Target, the DUF5133 domain-containing protein from Streptomyces subrutilus: MLKPSPSVLRGLLSRYADARITLSREDTPANRLELDNVSFTLCVATATTNVRDALAAADTLLLPSAAPAPRVRAVKAVKGVKAVKTPTTA

Starting design, a 93-residue minibinder: SDEFKRIVELLVKWVERTPAGNELALIDEGMSEEDVEEFLRLLEEKMEEMEEKARRRGLVVAVRVVESEDGKSREFEIKVFKSEEEAERWLNQ

The predicted pose of the binder on its target:
Amino acid sequence: MLKPSPSVLRGLLSRYADARITLSREDTPANRLELDNVSFTLCVATATTNVRDALAAADTLLLPSAAPAPRVRAVKAVKGVKAVKTPTTA
Amino acid sequence: SDEFKRIVELLVKWVERTPAGNELALIDEGMSEEDVEEFLRLLEEKMEEMEEKARRRGLVVAVRVVESEDGKSREFEIKVFKSEEEAERWLNQ
Repeated sequence: MLKPSPSVLRGLLSRYADARITLSREDTPANRLELDNVSFTLCVATATTNVRDALAAADTLLLPSAAPAPRVRAVKAVKGVKAVKTPTTA
Repeated sequence: SDEFKRIVELLVKWVERTPAGNELALIDEGMSEEDVEEFLRLLEEKMEEMEEKARRRGLVVAVRVVESEDGKSREFEIKVFKSEEEAERWLNQ
């Protein structure tokens, strides 16, 4: 099962809240764009079509999964991009 | 498999639109090795398109896969950068 990284998802939710506050204080095209961009990113992360559904999905995904982040040590190349390997941490 | 195709198509659209400095990460929990290979294949198929979309905006996209020590879980990370230097630093972490 593929699901959004909890760490990234929490960061996106924080950015979303900040963007909402910023836009409510100063309604500018730049602030609208920022809110739109983070909203779209949330929709992509949660595989939903609108931010309301994305927020609901995020709440569900985060409640039981406050489990530890994976202990991630190895990186594999994806063809067509520069290969990334876990560096030796001598 | 239709889910994986949808996810990868969404990632292409995300790369086409998202500003530099933005990141997404997806975690595999309990996927079979066959499913992991299928998702990677689909992701690789779309890498040239994602790179072209980013390049048209003067940006760079990078993807890395970070595996747990036991090889049972993976995090698929995608990020957009202003420059290849920034992308290389990220890939070398």

The site spanned the target's N-terminal strand, a helical face and a C-terminal loop region. The binder's first strand paired with target M1, K3 and S5, while binder F4, I7, M31, F39 and F76 gathered around target L2. Binder W14, R17 and L24 met the helical face around target F40, T41, V44 and A45. The binder's second strand ran alongside target R71 to V78.

All structures here, and every gain, loss or tie, came from computation rather than measurement. Each variant was built on the incumbent, the best design up to that point, and compared with it.

When it came to W14Y+T18Y, predicted binding got much worse. Binder W14 had rested against target F40, T41 and V44 and hydrogen-bonded to T41, which binder T18 only grazed. The variant could not be placed reliably, so its contacts were unknown. Tyrosine may have replaced the larger indole poorly, or the added ring at 18 may have crowded the helix.

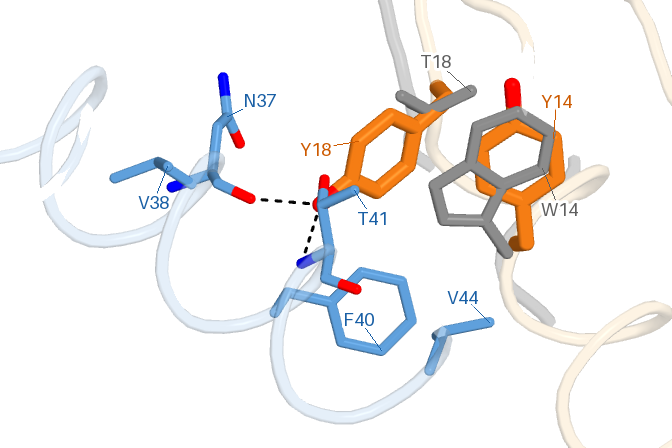
W14Y+T18Y near target N37, F40, T41 and V44, with old side chains gray, new ones orange and target residues blue. In every panel, a dashed line is a polar contact in that particular model; the description keeps to bonds found in a majority of the models.

Tried W14A+R17Y; binding dropped sharply, per model. Again no trustworthy pose emerged. Alanine removed the indole altogether, and tyrosine replaced an arginine that had lain against target F40 and hydrogen-bonded to the backbone of target D36. Either change could have undermined the hold on this helix.

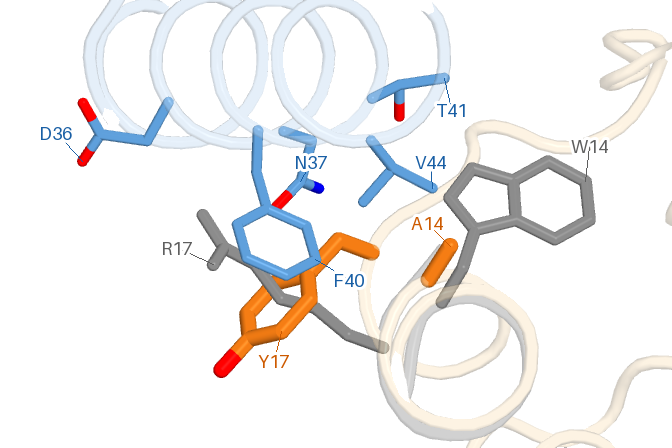
W14A+R17Y near target D36, N37, F40, T41 and V44.

Re: R6Q+G30N, the binder was predicted to hold the target more loosely. Neither R6 nor Q6 had a lasting target contact, and binder position 30 lost only a faint touch on target M1. Glycine may have suited the shape of that loop, but the contacts did not explain the decline.

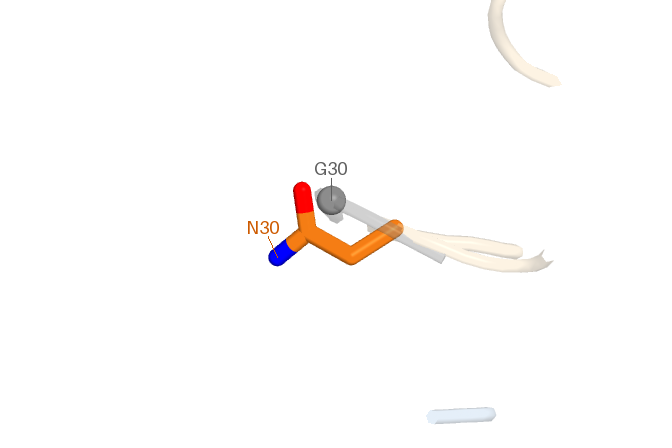
G30N, with no target residue close enough to be drawn.

With M31E+E69R applied, computed binding went down. Binder M31 had covered target M1 and L2, whereas glutamate kept no stable contact, plausibly because a charge suits that greasy patch badly. Binder position 69 traded a backbone hydrogen bond with target R71 for packing against target V72.

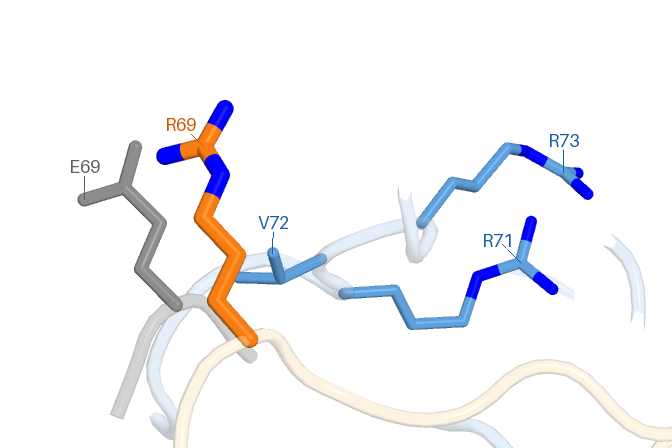
E69R near target R71, V72 and R73.

The I27Q+E67V variant, modelled with the target, seemed a weaker binder. Binder Q27 kept isoleucine's backbone bond to target K3 and its contact with target S5. Binder V67 only brushed target A74, where glutamate had packed, and binder W14 lost target V44. That small retreat from the hydrophobic face may have mattered, though it could not be traced to either swap.

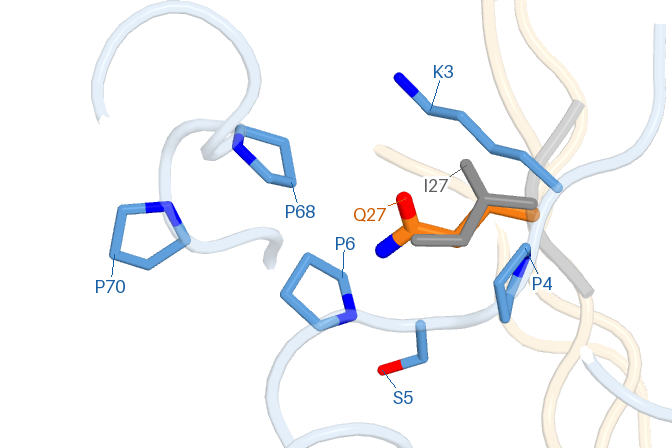
I27Q near target K3, P4, S5 and P6.

Under L10Y+N92W, the predicted interaction was disfavoured. Binder Y10 pressed against target V44 and A47, which leucine had hardly reached. Binder W92 found target A77, and binder M47 picked up target G80. The larger rings thus added contact without improving the design, for reasons the contacts did not reveal.

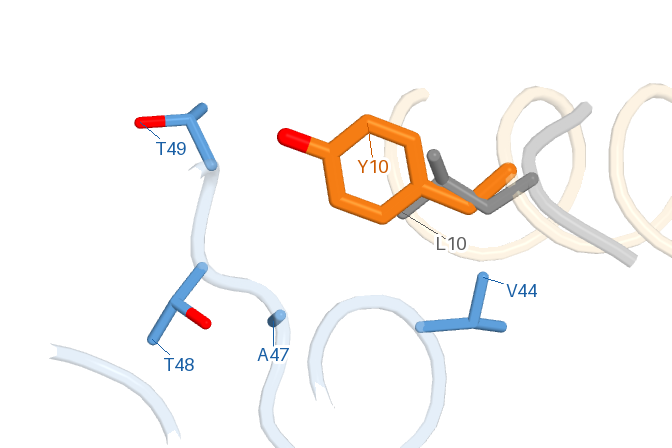
L10Y near target V44, A47, T48 and T49.

As for A25T+E69L, predicted binding got worse. Binder T25 kept the backbone bond to target S5, but leaned on S5 where alanine had leaned on target V8. Binder L69 gave up the backbone bond to target R71 and settled against target R73. The pose also shifted, perhaps because a branched side chain fitted awkwardly at 25.

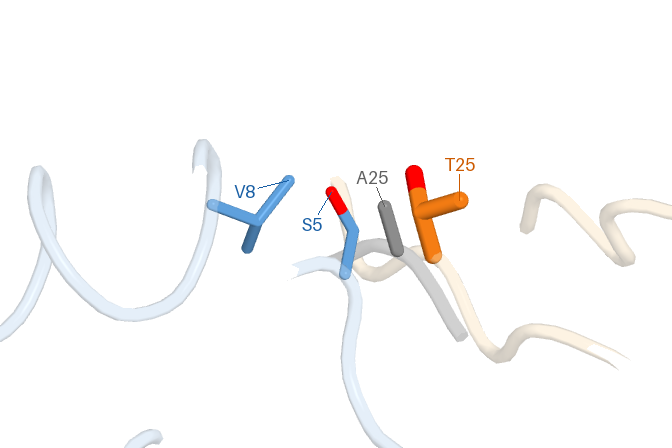
A25T near target S5 and V8.

Tried A25S+I27S; binding dropped, per model. Binder S25 still met target V8 but lost the backbone bond to target S5, while binder S27 stayed bonded to target K3 but no longer packed against S5. Further along, binder E29 lost its backbone bond to target M1 and its packing and salt bridge with K3. The small polar side chains appeared to loosen the strand pairing.

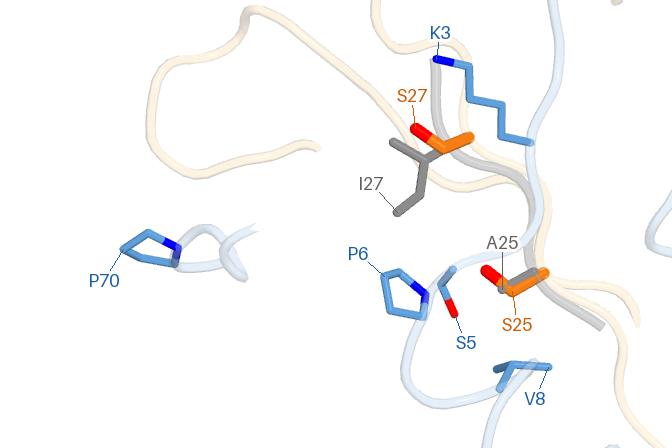
A25S+I27S near target K3, S5, P6 and V8.

Re: R17Q+A25E, the modelled hold on the target was far looser. Binder Q17 stayed against target F40 but lost the bond to the target D36 backbone. Binder E25 retained alanine's contacts and added a hydrogen bond to target S5. Elsewhere, binder I7 left target L2 and binder P19 left target N37. Position 25 may have had little room for anything beyond a methyl group, though the loss of arginine could also have been responsible.

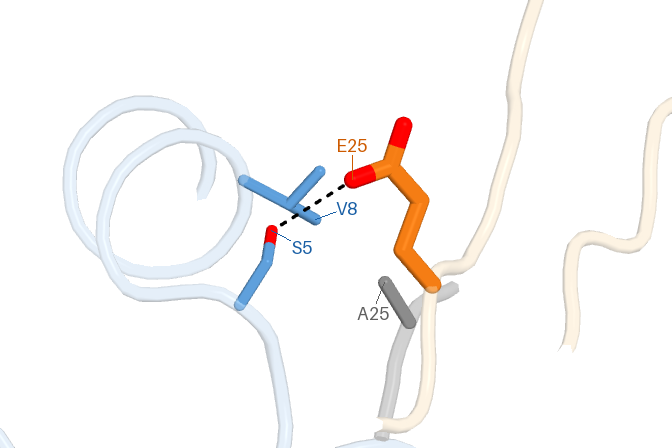
A25E near target S5 and V8.

With L24V+L40E applied, computed binding went up, and this variant became the incumbent. Binder V24 gave up target T41 but kept target V44 and A45, and binder L11 now reached V44 as well. Binder E40 had no lasting contact, where leucine had only skimmed target V78. The shorter valine may have let the hydrophobic surfaces settle together, although neither swap was tried alone.

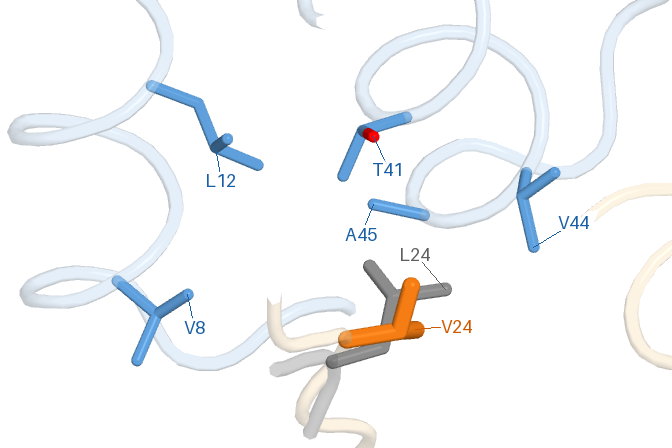
L24V near target V8, T41, V44 and A45.

The W14L+E29Q variant, modelled with the target, seemed a much weaker binder. Binder L14 still met target F40 and T41, but lost target V44 and could not hydrogen-bond to T41. Binder L11 also left V44. Binder Q29 kept its backbone bond and packing but lacked the charge for a salt bridge with target K3. New contacts from binder N22 to target T41 and binder E23 to target V8 did not compensate. Together with the tyrosine and alanine variants, this suggested that position 14 needed the indole's breadth as well as its hydrogen-bond donor.

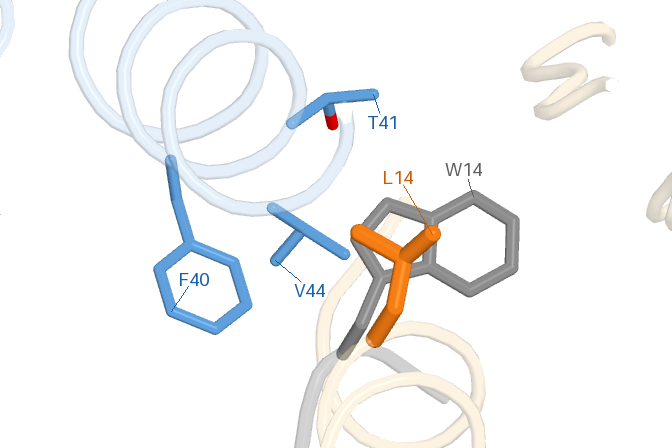
W14L near target F40, T41 and V44.

Under R17N+E75Y, the predicted interaction was strongly disfavoured. In the incumbent, binder R17 simply lay against target F40, and asparagine did likewise. Binder Y75 reached target P70 and V72, where glutamate had just grazed target S5. These contacts did not account for so large a fall. Every variant lacking R17 had fared very badly, hinting that its length or charge mattered, but each had carried another swap.

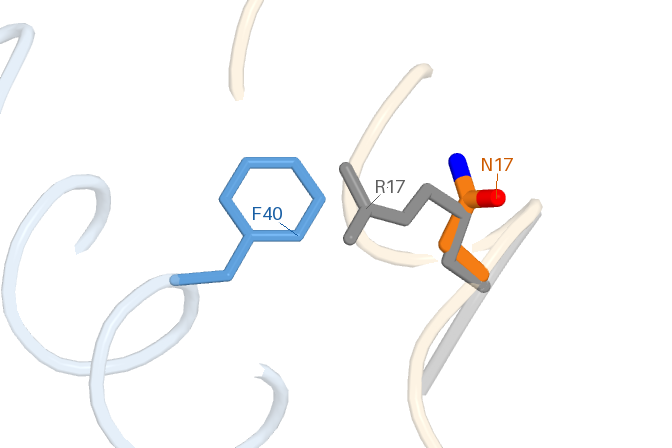
R17N near target F40.

When it came to T18V+I27V, predicted binding got better, and both swaps were carried forward. Binder V18 lightly touched target N37, F40 and T41, where threonine had brushed only T41. Binder V27 preserved the backbone bond to target K3 and the packing against target S5, and binder R64 gained target V75. Trading a hydroxyl for a methyl may have suited the edge of the F40 patch, while valine at 27 kept the branching that favours a strand.

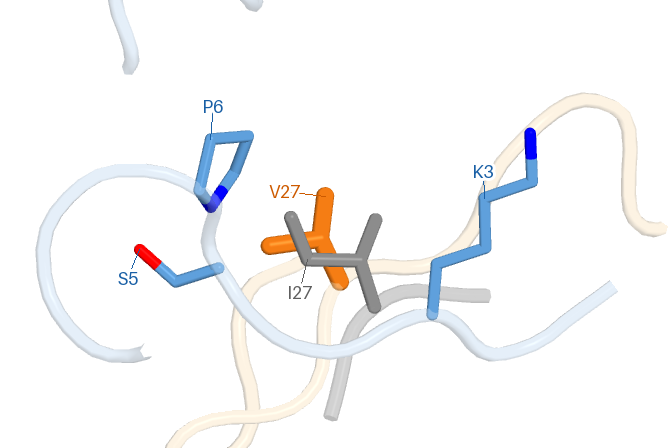
I27V near target K3, S5 and P6.

Tried E51I+R64S; binding held about steady, per model, and the incumbent stayed. Binder position 51 lost target G80, and binder position 64 lost target V75. The backbone bonds from binder V63 to target V78 and binder V65 to target K76 also disappeared. Shedding these at little cost suggested that this part of the target's tail contributed little.

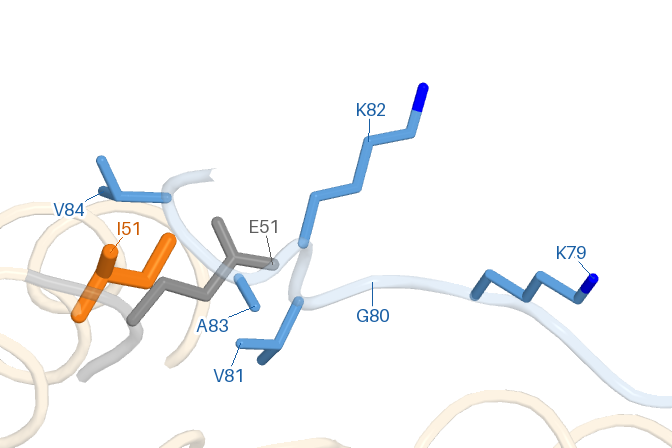
E51I near target K79, G80, V81 and K82.

Re: E67M+L91A, the binder was predicted to hold the target about as well as the incumbent, and the swaps were not kept. Binder M67 lost the backbone bond to target A74 and only skimmed target A74 to K76. Binder A91 mostly withdrew from target A77, and binder V63 lost its bond to target V78. Again, the tail contacts looked expendable.

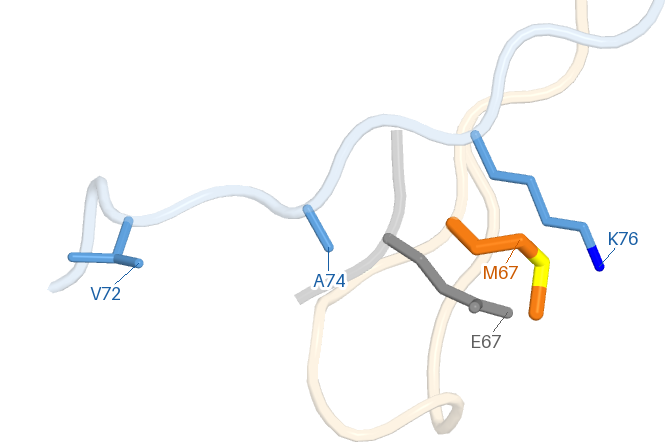
E67M near target V72, A74 and K76.

With V24H+V27M applied, computed binding went down steeply. Binder H24 kept target A45 but lost target V44, as did binder L10 and L11, and binder R6 lost a hydrogen bond to the target A47 backbone. Binder M27 stayed paired with target K3 but moved its packing from target S5 to P6, while binder E75 packed against and hydrogen-bonded to S5. A polar ring at 24 plausibly disrupted the hydrophobic cluster around V44, though methionine could have contributed.

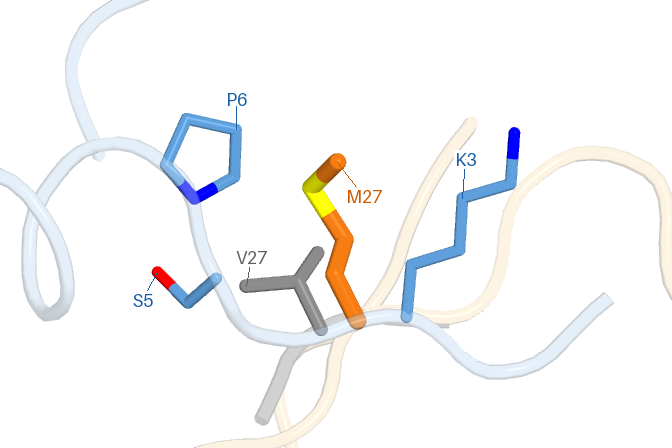
V27M near target K3, S5 and P6.

The R6K+N22D variant, modelled with the target, seemed a far weaker binder. Binder K6 lost arginine's bond to the target A47 backbone. Binder D22 turned a hydrogen bond with target R15 into a salt bridge and added a bond to target T41, while binder V63 lost its backbone bond to target V78. The cost of removing water from aspartate may have outweighed its new bonds. Arginine may also have mattered beyond its contact, since R6Q had been part of a decline when R6 had no stable partner.

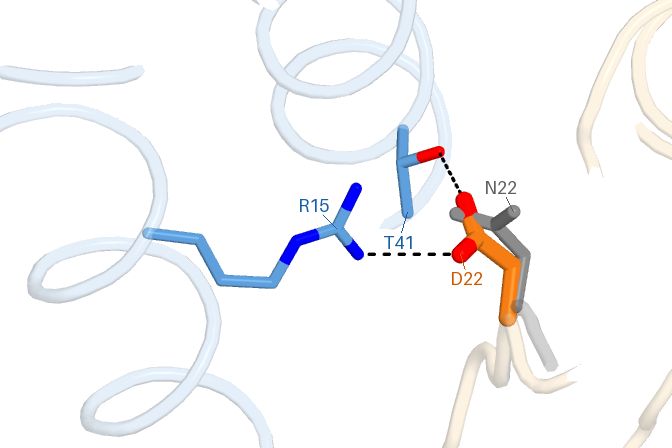
N22D near target R15 and T41.

Under M31R+E69D, the predicted interaction was disfavoured. Binder R31 lost target M1 and L2, just as glutamate had, and binder E29 lost its backbone bond to M1 and its packing against target K3. Binder E51 also left target G80. Binder position 69 went from no lasting contact to grazing target A74. Declines with either charge at 31 pointed to a need for a nonpolar side chain, although position 69 had changed both times.

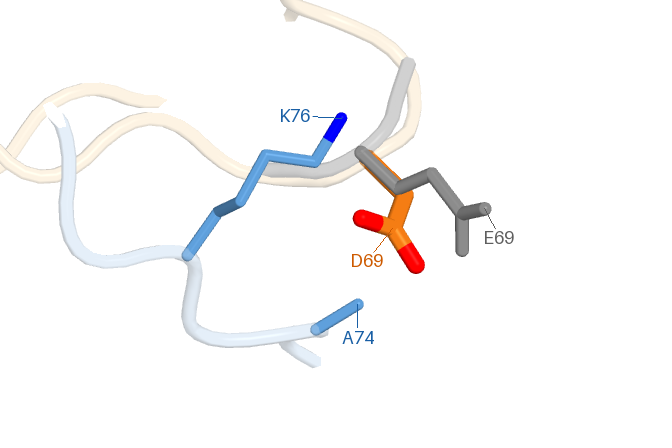
E69D near target A74 and K76, with the old binder laid onto the new pose.

As for K13A+D28A, predicted binding got better, and the variant became the incumbent. Binder position 13 only brushed target F40 before and after, as did position 28 with target M1 and L2. Binder E51 lost target G80, and binder V63 lost its bond and packing with target V78. The contacts did not explain the gain, though removing charges from the rims of hydrophobic patches may have helped.

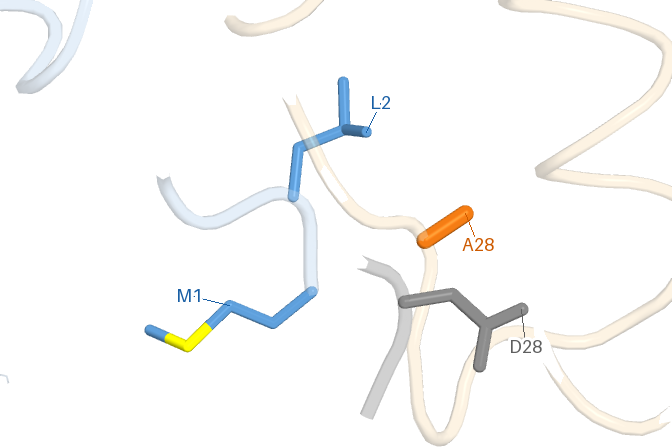
D28A near target M1 and L2.

The best design overall carried K13A+T18V+L24V+I27V+D28A+L40E. It was predicted to bind far better than the start, with a confidently modelled interface.

Final sequence: SDEFKRIVELLVAWVERVPAGNEVALVAEGMSEEDVEEFERLLEEKMEEMEEKARRRGLVVAVRVVESEDGKSREFEIKVFKSEEEAERWLNQ

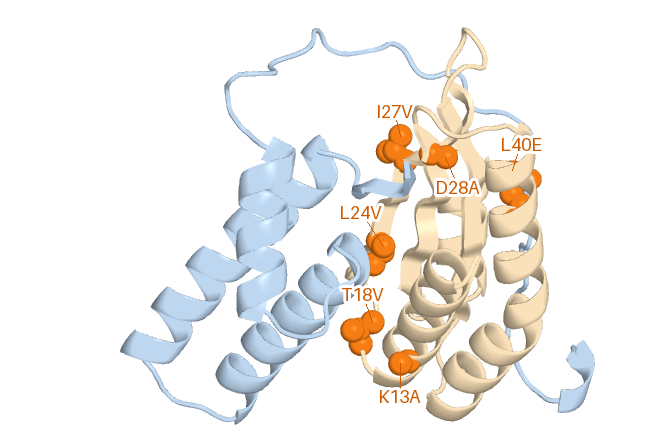
The whole final complex, with the target pale blue, the binder pale orange and side chains that differ from the start as orange spheres.

The predictions favoured a binder that covered the hydrophobic helical face and paired with the N-terminal strand, though the paired swaps left each residue's share an inference. Against target F40, T41 and V44, they favoured tryptophan at binder position 14 and arginine at 17, with valine at 18 on the rim. Around target V44 and A45, they favoured modest aliphatic side chains: binder L10, L11, V24 and L26. Binder N22 supplied a neutral hydrogen bond to target R15, and R6 was best left alone.

Along the strand, the preferred binder residues were a small A25 and a branched V27, backbone-bonded to target S5 and K3. Target L2 was best surrounded by nonpolar side chains, here binder F4, I7, M31, F39 and F76, and alanine suited the rim positions 13 and 28.

The predictions argued against replacing binder W14 or R17, putting a charge at 22 or 31, or adding polarity along the pairing strand at 24, 25 and 27. Extra aromatic bulk came with no gain, and contacts with the target's tail from A74 onward shifted or vanished at little apparent cost.